Side-chain substitutions in a minibinder against a UspA domain protein

A phenylalanine flanked by leucines marks the helical part of the binding site on the target, a UspA domain protein from Haloarculaceae. Beside it run a β-strand and several loops.

Target sequence: MPESLTGHLVVPVDDAEDAHATATALQAYAVEKVTAVHVVEKGGGSLDTIPLEQAEQRAEEAFEAFREVIPDANTELTYHTDVVEGVFEVATDREATAIAFHPRGGGRLTQFLSGDTALRLITDADRPVIALPDPAEGGM

Starting minibinder, 81 residues: GKEYLIMQVRDKNGNVYLITFNKPTEEAYEMLKEYVKENKDVIKSASLLEFEVDSLEDFLEFLEELDIDFEDVDDFYKYLQ

Backbone model:
Amino acid sequence: MPESLTGHLVVPVDDAEDAHATATALQAYAVEKVTAVHVVEKGGGSLDTIPLEQAEQRAEEAFEAFREVIPDANTELTYHTDVVEGVFEVATDREATAIAFHPRGGGRLTQFLSGDTALRLITDADRPVIALPDPAEGGM
Amino acid sequence: GKEYLIMQVRDKNGNVYLITFNKPTEEAYEMLKEYVKENKDVIKSASLLEFEVDSLEDFLEFLEELDIDFEDVDDFYKYLQ
Repeated sequence: MPESLTGHLVVPVDDAEDAHATATALQAYAVEKVTAVHVVEKGGGSLDTIPLEQAEQRAEEAFEAFREVIPDANTELTYHTDVVEGVFEVATDREATAIAFHPRGGGRLTQFLSGDTALRLITDADRPVIALPDPAEGGM
Repeated sequence: GKEYLIMQVRDKNGNVYLITFNKPTEEAYEMLKEYVKENKDVIKSASLLEFEVDSLEDFLEFLEELDIDFEDVDDFYKYLQ
């Protein structure tokens, strides 16, 4: 049987506000398995000394916010020199059927896509990418 | 240019989202067909497009126009011309 598009989503999240919004956007759809991913970007040449505990705490706050909406979500903290490649590696390792992300900044894909990260997710992924809707805006 | 398969989905609450595939393969179409079938209770409409892009600037411009014109399949295909 072909794999379901939403059989296993890998979902990058940044902070608690982003994670909550992303999970809320996902809730409307029948998603079978979700892995929320936080990628800590490593410095580009010298070892950064960011303590693991601080990175884990920041990620855990995001994951906690995500699980307030989707309690059975899997979570993964990973480190990579490139955030997009970190997401792709997790998607490969977890055998994700798709990557889903929530555009930031008020609902225009192009506003979010003007950042290298979002554009690269859409254009460079080797699997489907879902750009999730903004939370409903009141009229206008 | 690189080809994408893009589906715009409008749900019954009026939310719009995009599903993109890196390549318009038979498997990609089957995944989208299955997705629509499995989610027909929440989907109001969906539009499908194969799109070839020569550069990332062209892709970004196309996505901006899609945000405006995903209301009608015929209008959607006008952006292919």

Nothing was tested at the bench, and all the structures and binding effects here are a model's predictions. At the start, the binder's second strand paired with the target's strand at Val129 and Ala131. Its first helix lay against target Leu5 and Thr6, and its second against target Leu113, Leu119, Ile122 and Thr123. Each variant was made from the best design so far, called the reference, and compared with it. All substitutions were in the binder.

1. L18M changed a second-strand leucine whose backbone hydrogen-bonded to target Ala131. Predicted binding was improved, and the variant became the reference. Met18 kept the bond and added side-chain contact with Ala131, while binder Glu30 met target Pro2. The flexible, unbranched methionine probably fitted this surface more closely.

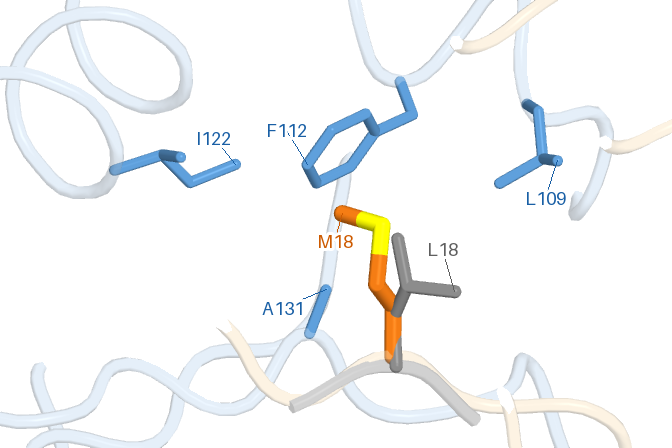
L18M near target Leu109, Phe112, Ile122 and Ala131, with the old side chain gray, the new one orange and target residues blue. Only one of the repeated predictions is pictured each time, with dashes for its possible hydrogen bonds; the text goes by what most predictions agree on, which may be fewer bonds.

2. M18E replaced that methionine, which lay against target Ala131, with an acid. Predicted binding was greatly reduced, and the model could not place the binder reliably. A carboxylate was probably costly to bury in such nonpolar surroundings.

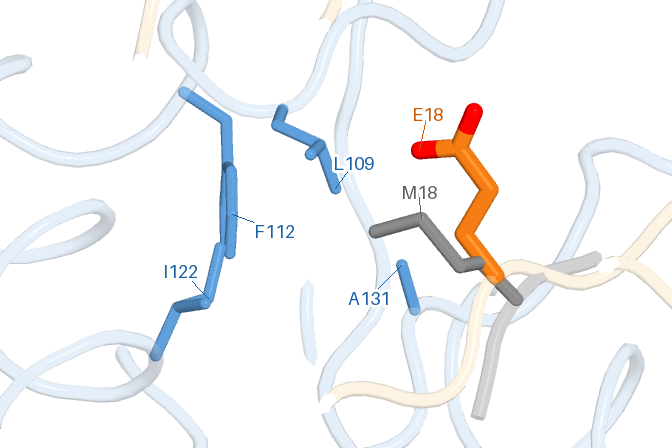
M18E with target Leu109, Phe112, Ile122 and Ala131.

3. I19N, V42P and L63P came together. Ile19 had touched target Leu5 and Ile130, Leu63 had touched target Leu113, and Val42 had no lasting contact. The variant came out far behind in the prediction, with no dependable binding geometry. Either helical proline could have distorted the fold, and asparagine removed hydrophobic surface, so the cause could not be assigned.

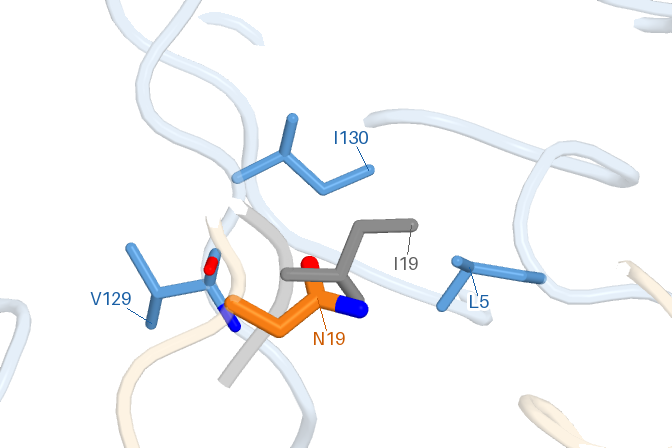
I19N with target Leu5, Val129 and Ile130.

4. L56F and L63F enlarged second-helix leucines that touched target Leu119 and Leu113, respectively. Predicted binding was essentially unchanged, and the reference stayed. Phe56 leaned on target Thr123, while Phe63 found no stable partner. The rings seemed to be accommodated without net benefit.

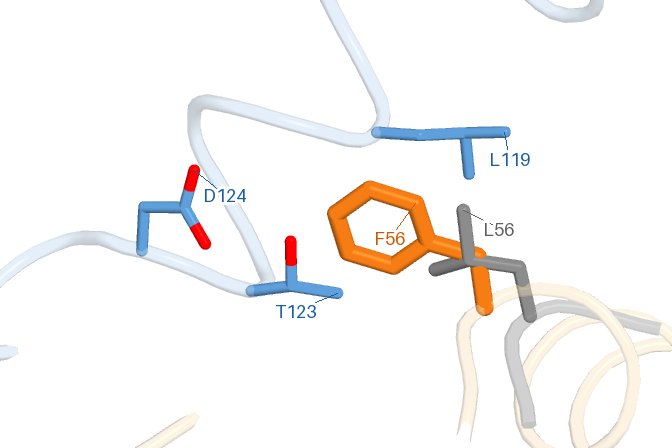
L56F with target Leu119, Thr123 and Asp124.

5. V16K, E30F and Y35S altered a valine grazing target Pro133, a glutamate against target Pro2, and a tyrosine covering target Leu5 and Thr6. Predicted binding fell sharply, and the binder's placement became uncertain. Losing the ring over Leu5 was one plausible cause among the three changes.

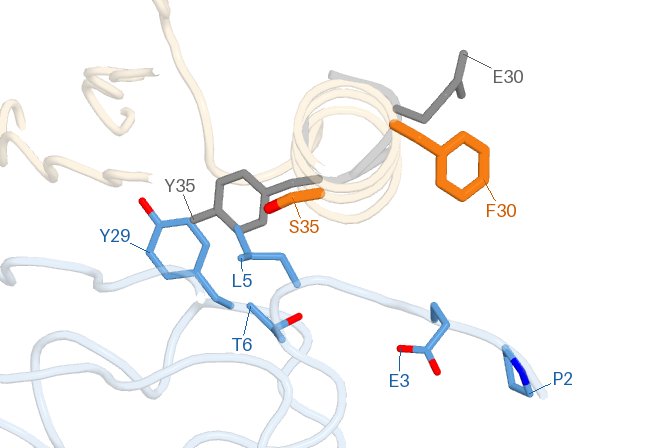
Y35S and E30F with target Pro2, Glu3, Leu5, Thr6 and Tyr29.

6. M31F, N39L and E64K were combined. Met31 had rested on target Leu5, while Asn39 and Glu64 only brushed target Ala30 and Thr110, respectively. The prediction put this variant far behind and gave no trustworthy complex. A rigid ring may have fitted poorly where methionine could bend, although that change was not isolated.

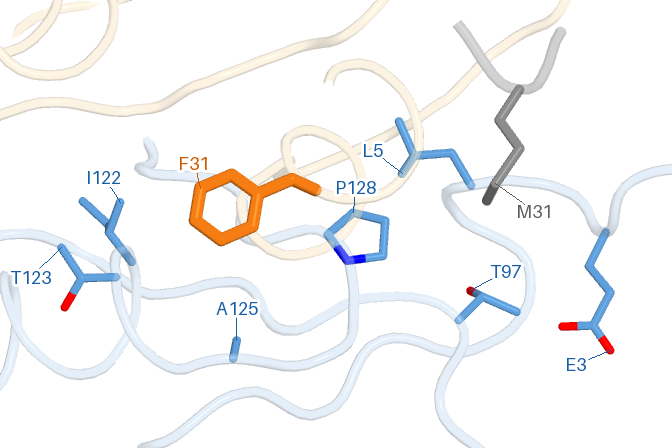
M31F, overlaid on the reference pose, with target residues including Glu3, Leu5 and Pro128.

7. I19Q, F21Y and L32A changed the isoleucine against target Leu5 and Ile130, the phenylalanine against target Pro128, and a leucine with no regular target contact. A large reduction in predicted binding followed, without a settled pose. Polar groups on the pairing strand may have suited these hydrophobic partners badly, or alanine may have loosened the binder's own packing.

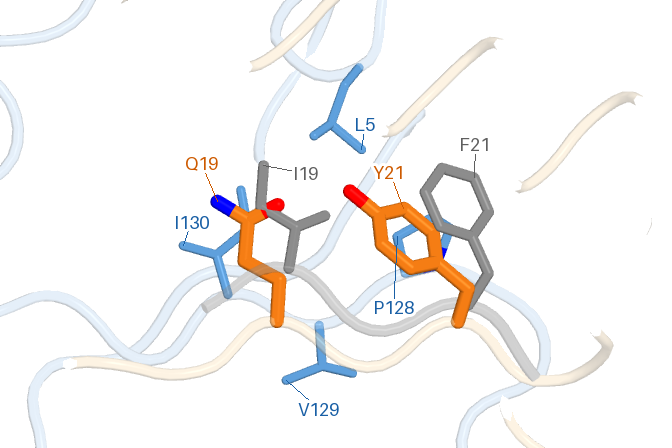
I19Q and F21Y with target Leu5, Pro128, Val129 and Ile130.

8. G14Q and M31H replaced a glycine skimming target Gly139 and the methionine on target Leu5. The variant came out far behind in the prediction and could not be positioned with confidence. Histidine was a more polar partner for Leu5, but the glycine may also have been needed for the turn into the second strand.

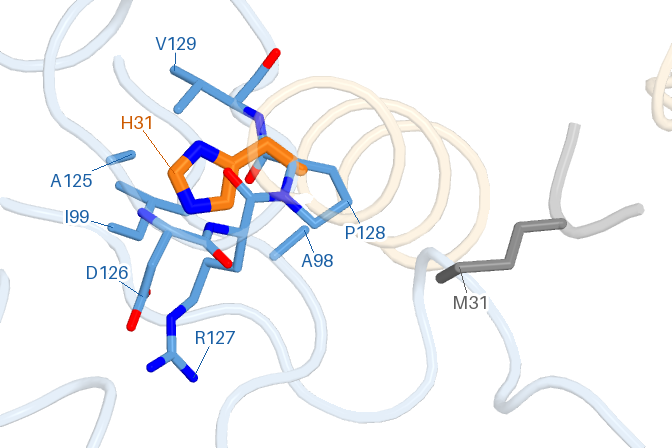
M31H, overlaid on the reference pose, with target residues including Ala125, Asp126, Arg127 and Pro128.

9. Y17R exchanged a tyrosine nestled against target Tyr29, Leu132 and Pro133. Predicted binding stayed about level, and the reference was retained. Arg17 still touched Tyr29 and Leu132 and hydrogen-bonded to the backbone of target Ala25. Binder Val9 and Asp11 gained contact with Tyr29, and binder Asn15 bonded to the backbone of target Ala136. These gains may have offset the lost contacts with Pro133 and between binder Met18 and target Ala131.

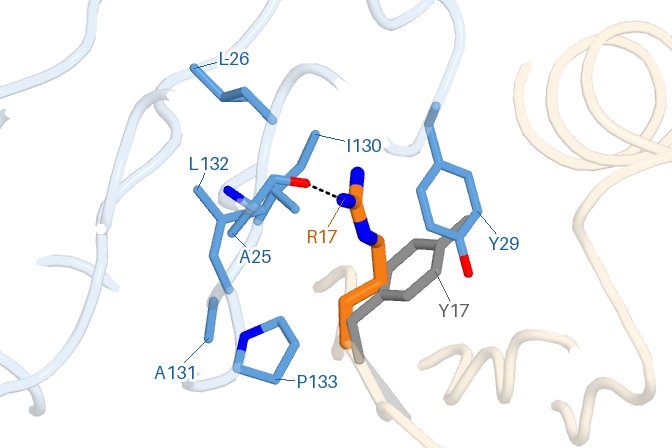
Y17R with target Ala25, Tyr29, Leu132 and Pro133.

10. G14I, L60Y and E64L involved the glycine near target Gly139, a leucine against target Leu113 and Leu119, and the glutamate near target Thr110. Predicted binding was much reduced, and no reliable arrangement emerged. Isoleucine could have strained the turn, or tyrosine could have crowded the target's leucines.

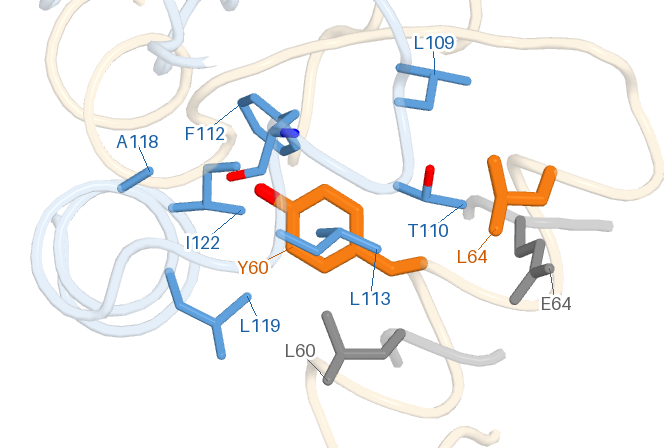
L60Y and E64L, overlaid on the reference pose, with target residues including Thr110, Leu113 and Leu119.

11. K2Y and Y35R removed a lysine hydrogen-bonded to the backbone of target Thr123 and the tyrosine over target Leu5 and Thr6. This pair finished far behind in the prediction, its docking uncertain. As in variant 5, losing Tyr35 was a candidate cause, though here the lysine's bond might have mattered too.

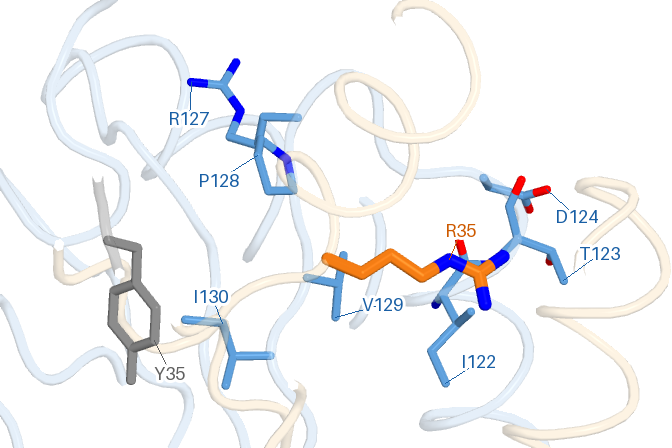
Y35R, overlaid on the reference pose, with target residues including Thr123, Arg127, Pro128 and Ile130.

12. Q8L, V42A and E64L changed two residues without persistent target contacts and the glutamate that grazed target Thr110. The variant came out ahead in the prediction, and all three substitutions entered the reference. Leu64 settled against Thr110, Leu8 lightly touched target Leu109, and Ala42 stayed clear. Binder Asn15 gained a bond to the backbone of target Ala136, while binder Glu30 left target Pro2. Added nonpolar contact with the target helix probably helped, though no single substitution could be credited. E64L was thus unlikely to explain variant 10 by itself.

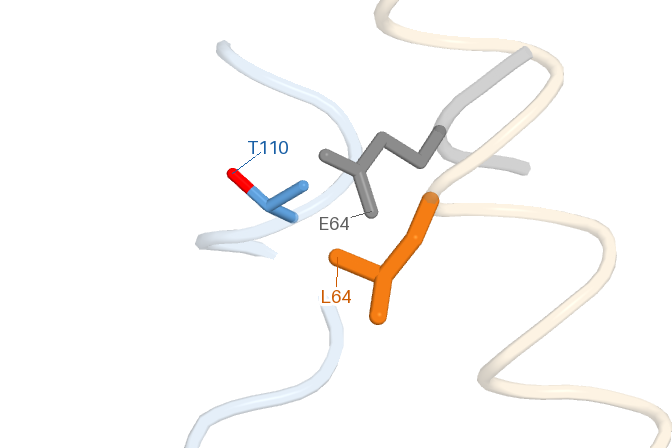
E64L with target Thr110.

13. Y17F removed the hydroxyl from the ring against target Tyr29, Leu132 and Pro133, and E27R reversed a charge that had no steady partner. Predicted binding was reduced. Phe17 kept its neighbours and added target Ile130, and Arg27 formed a salt bridge with target Glu3. However, the Asn15 bond to target Ala136 and the Met18 side-chain contact with target Ala131 disappeared. These mixed changes did not clearly explain the result.

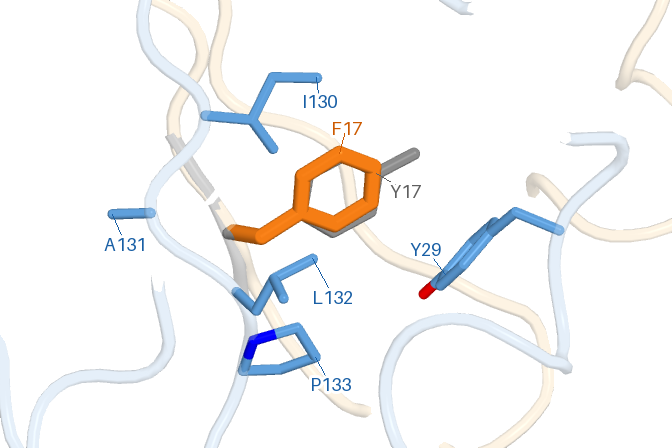
Y17F with target Tyr29, Ile130, Leu132 and Pro133.

14. N22L replaced a loop asparagine hydrogen-bonded to the backbone of target Ala125. On its own, it greatly reduced predicted binding. Leu22 merely brushed Ala125, and binder Met18 lost its side-chain contact with target Ala131. Leucine matches asparagine roughly in shape but has no side-chain hydrogen-bonding group, so the amide probably anchored this end of the paired strand.

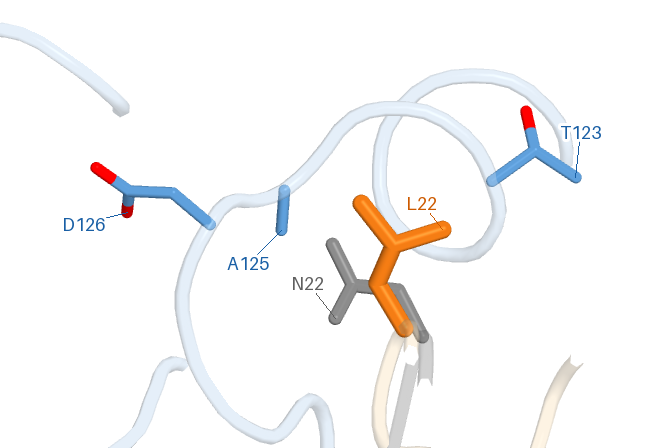
N22L with target Thr123, Ala125 and Asp126.

15. I19A, L63F and L64R altered the contacts with target Leu5 and Ile130, Leu113, and Thr110, respectively. The variant fell far behind in the prediction. Ala19 hardly reached its neighbours, Arg64 only skimmed Thr110, and Phe63 still met Leu113. Binder Tyr17 lost target Leu132, and the Asn15 bond to target Ala136 vanished. Since Phe63 had been tolerated in variant 4, thinner packing at position 19 or 64 was the likelier cause.

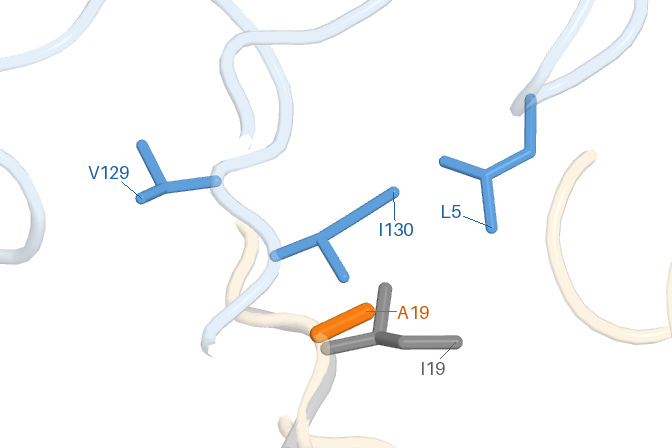
I19A with target Leu5, Val129 and Ile130.

16. R10M and L56E replaced an arginine with no consistent target contact and a leucine then resting on target Thr123. Predicted binding was improved, and both were carried into the reference. Met10 stayed off the target. Glu56 touched target Leu119 and Thr123 and hydrogen-bonded to the latter, despite lying near the like charges of target Asp116 and Asp124. Binder Asn15 lost its bond to target Ala136, and binder Met18 now met target Phe112 instead of packing against Ala131. The new hydrogen bond may have outweighed the repulsion, but an indirect effect of Met10 remained possible.

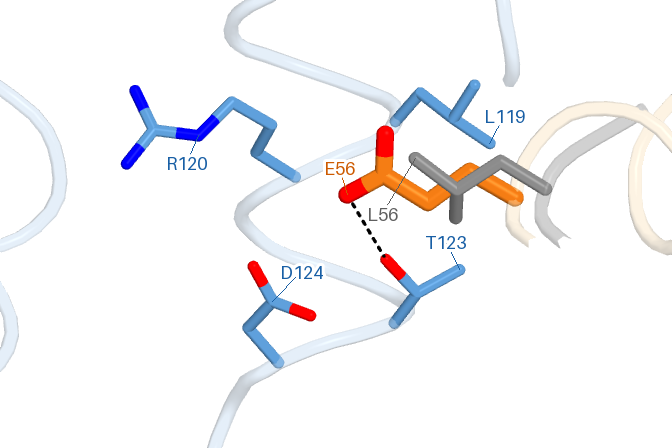
L56E with target Leu119, Arg120, Thr123 and Asp124.

17. E3R, V16P and Y17F changed a glutamate away from the target, a valine now against target Phe112, and the tyrosine on target Tyr29, Leu132 and Pro133. Predicted binding dropped steeply. Arg3 found no partner and Phe17 kept the ring's contacts, but Pro16 only grazed target Pro133. Binder Met18 moved from Phe112 to target Leu113, and binder Leu8 and Ile68 lost target Leu109. Proline, lacking a backbone NH, may have distorted the strand, though Y17F had also appeared in variant 13.

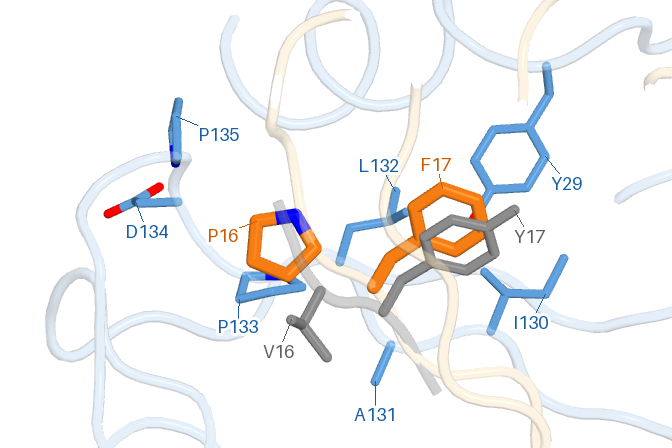
Y17F and V16P with target residues including Tyr29, Leu132 and Pro133.

18. N15K, M18V and M31K replaced residues touching target Pro133, Phe112 and Leu5, respectively. The prediction left this variant far behind. Lys15 held its contact, and Val18 kept the backbone bond to target Ala131 but lost Phe112. Lys31 only brushed target Glu3 and Leu5. Binder Lys2 and Tyr4 lost their bonds to target Thr123, and binder Leu8 left target Leu109. A shorter side chain at 18 and a charge at 31 could each have loosened the hydrophobic fit.

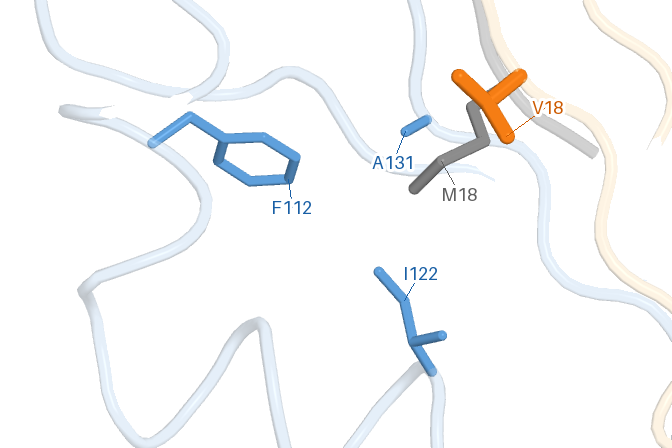
M18V with target Phe112, Ile122 and Ala131.

Variant 16 was the best overall, carrying Q8L, R10M, L18M, V42A, L56E and E64L. Its interface was modelled with confidence, and its predicted binding was greatly improved over the start.

Final sequence: GKEYLIMLVMDKNGNVYMITFNKPTEEAYEMLKEYVKENKDAIKSASLLEFEVDSEEDFLEFLLELDIDFEDVDDFYKYLQ

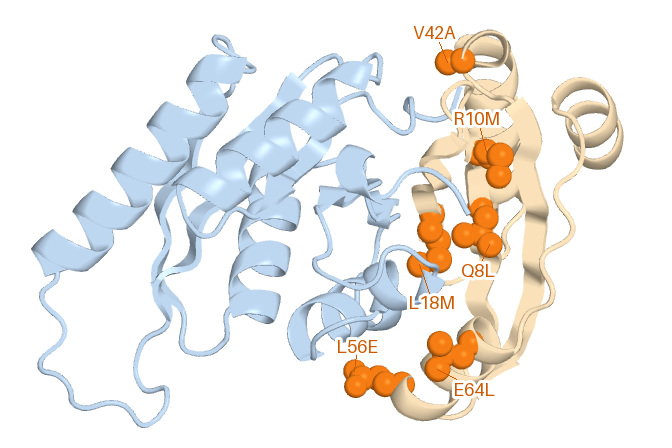
The final complex, with the target pale blue, the binder pale orange and the side chains that differ from the start as orange spheres.

For this target, the predictions favored a binder strand paired with target Val129 and Ala131 through the backbones of positions 20 and 18. The clearest side-chain preferences were a flexible, nonpolar methionine at 18, near target Phe112, and a hydrogen-bonding asparagine at 22, facing target Ala125. Position 17 accepted tyrosine or arginine against target Tyr29.

Evidence from combined substitutions was less direct. It favored keeping binder Ile19, Met31 and Tyr35 around target Leu5, and binder Phe21 on target Pro128. Along the target's helical patch, the best design placed leucines at 8, 60, 63 and 64 against Leu109, Leu113 and Thr110, while binder Lys2, Tyr4 and Glu56 hydrogen-bonded to target Thr123. The predictions argued against an acid at 18 and a leucine at 22. More tentatively, they disfavored small or polar residues at 19, replacement of Gly14, Met31 or Tyr35, and prolines in the pairing strand or the helices.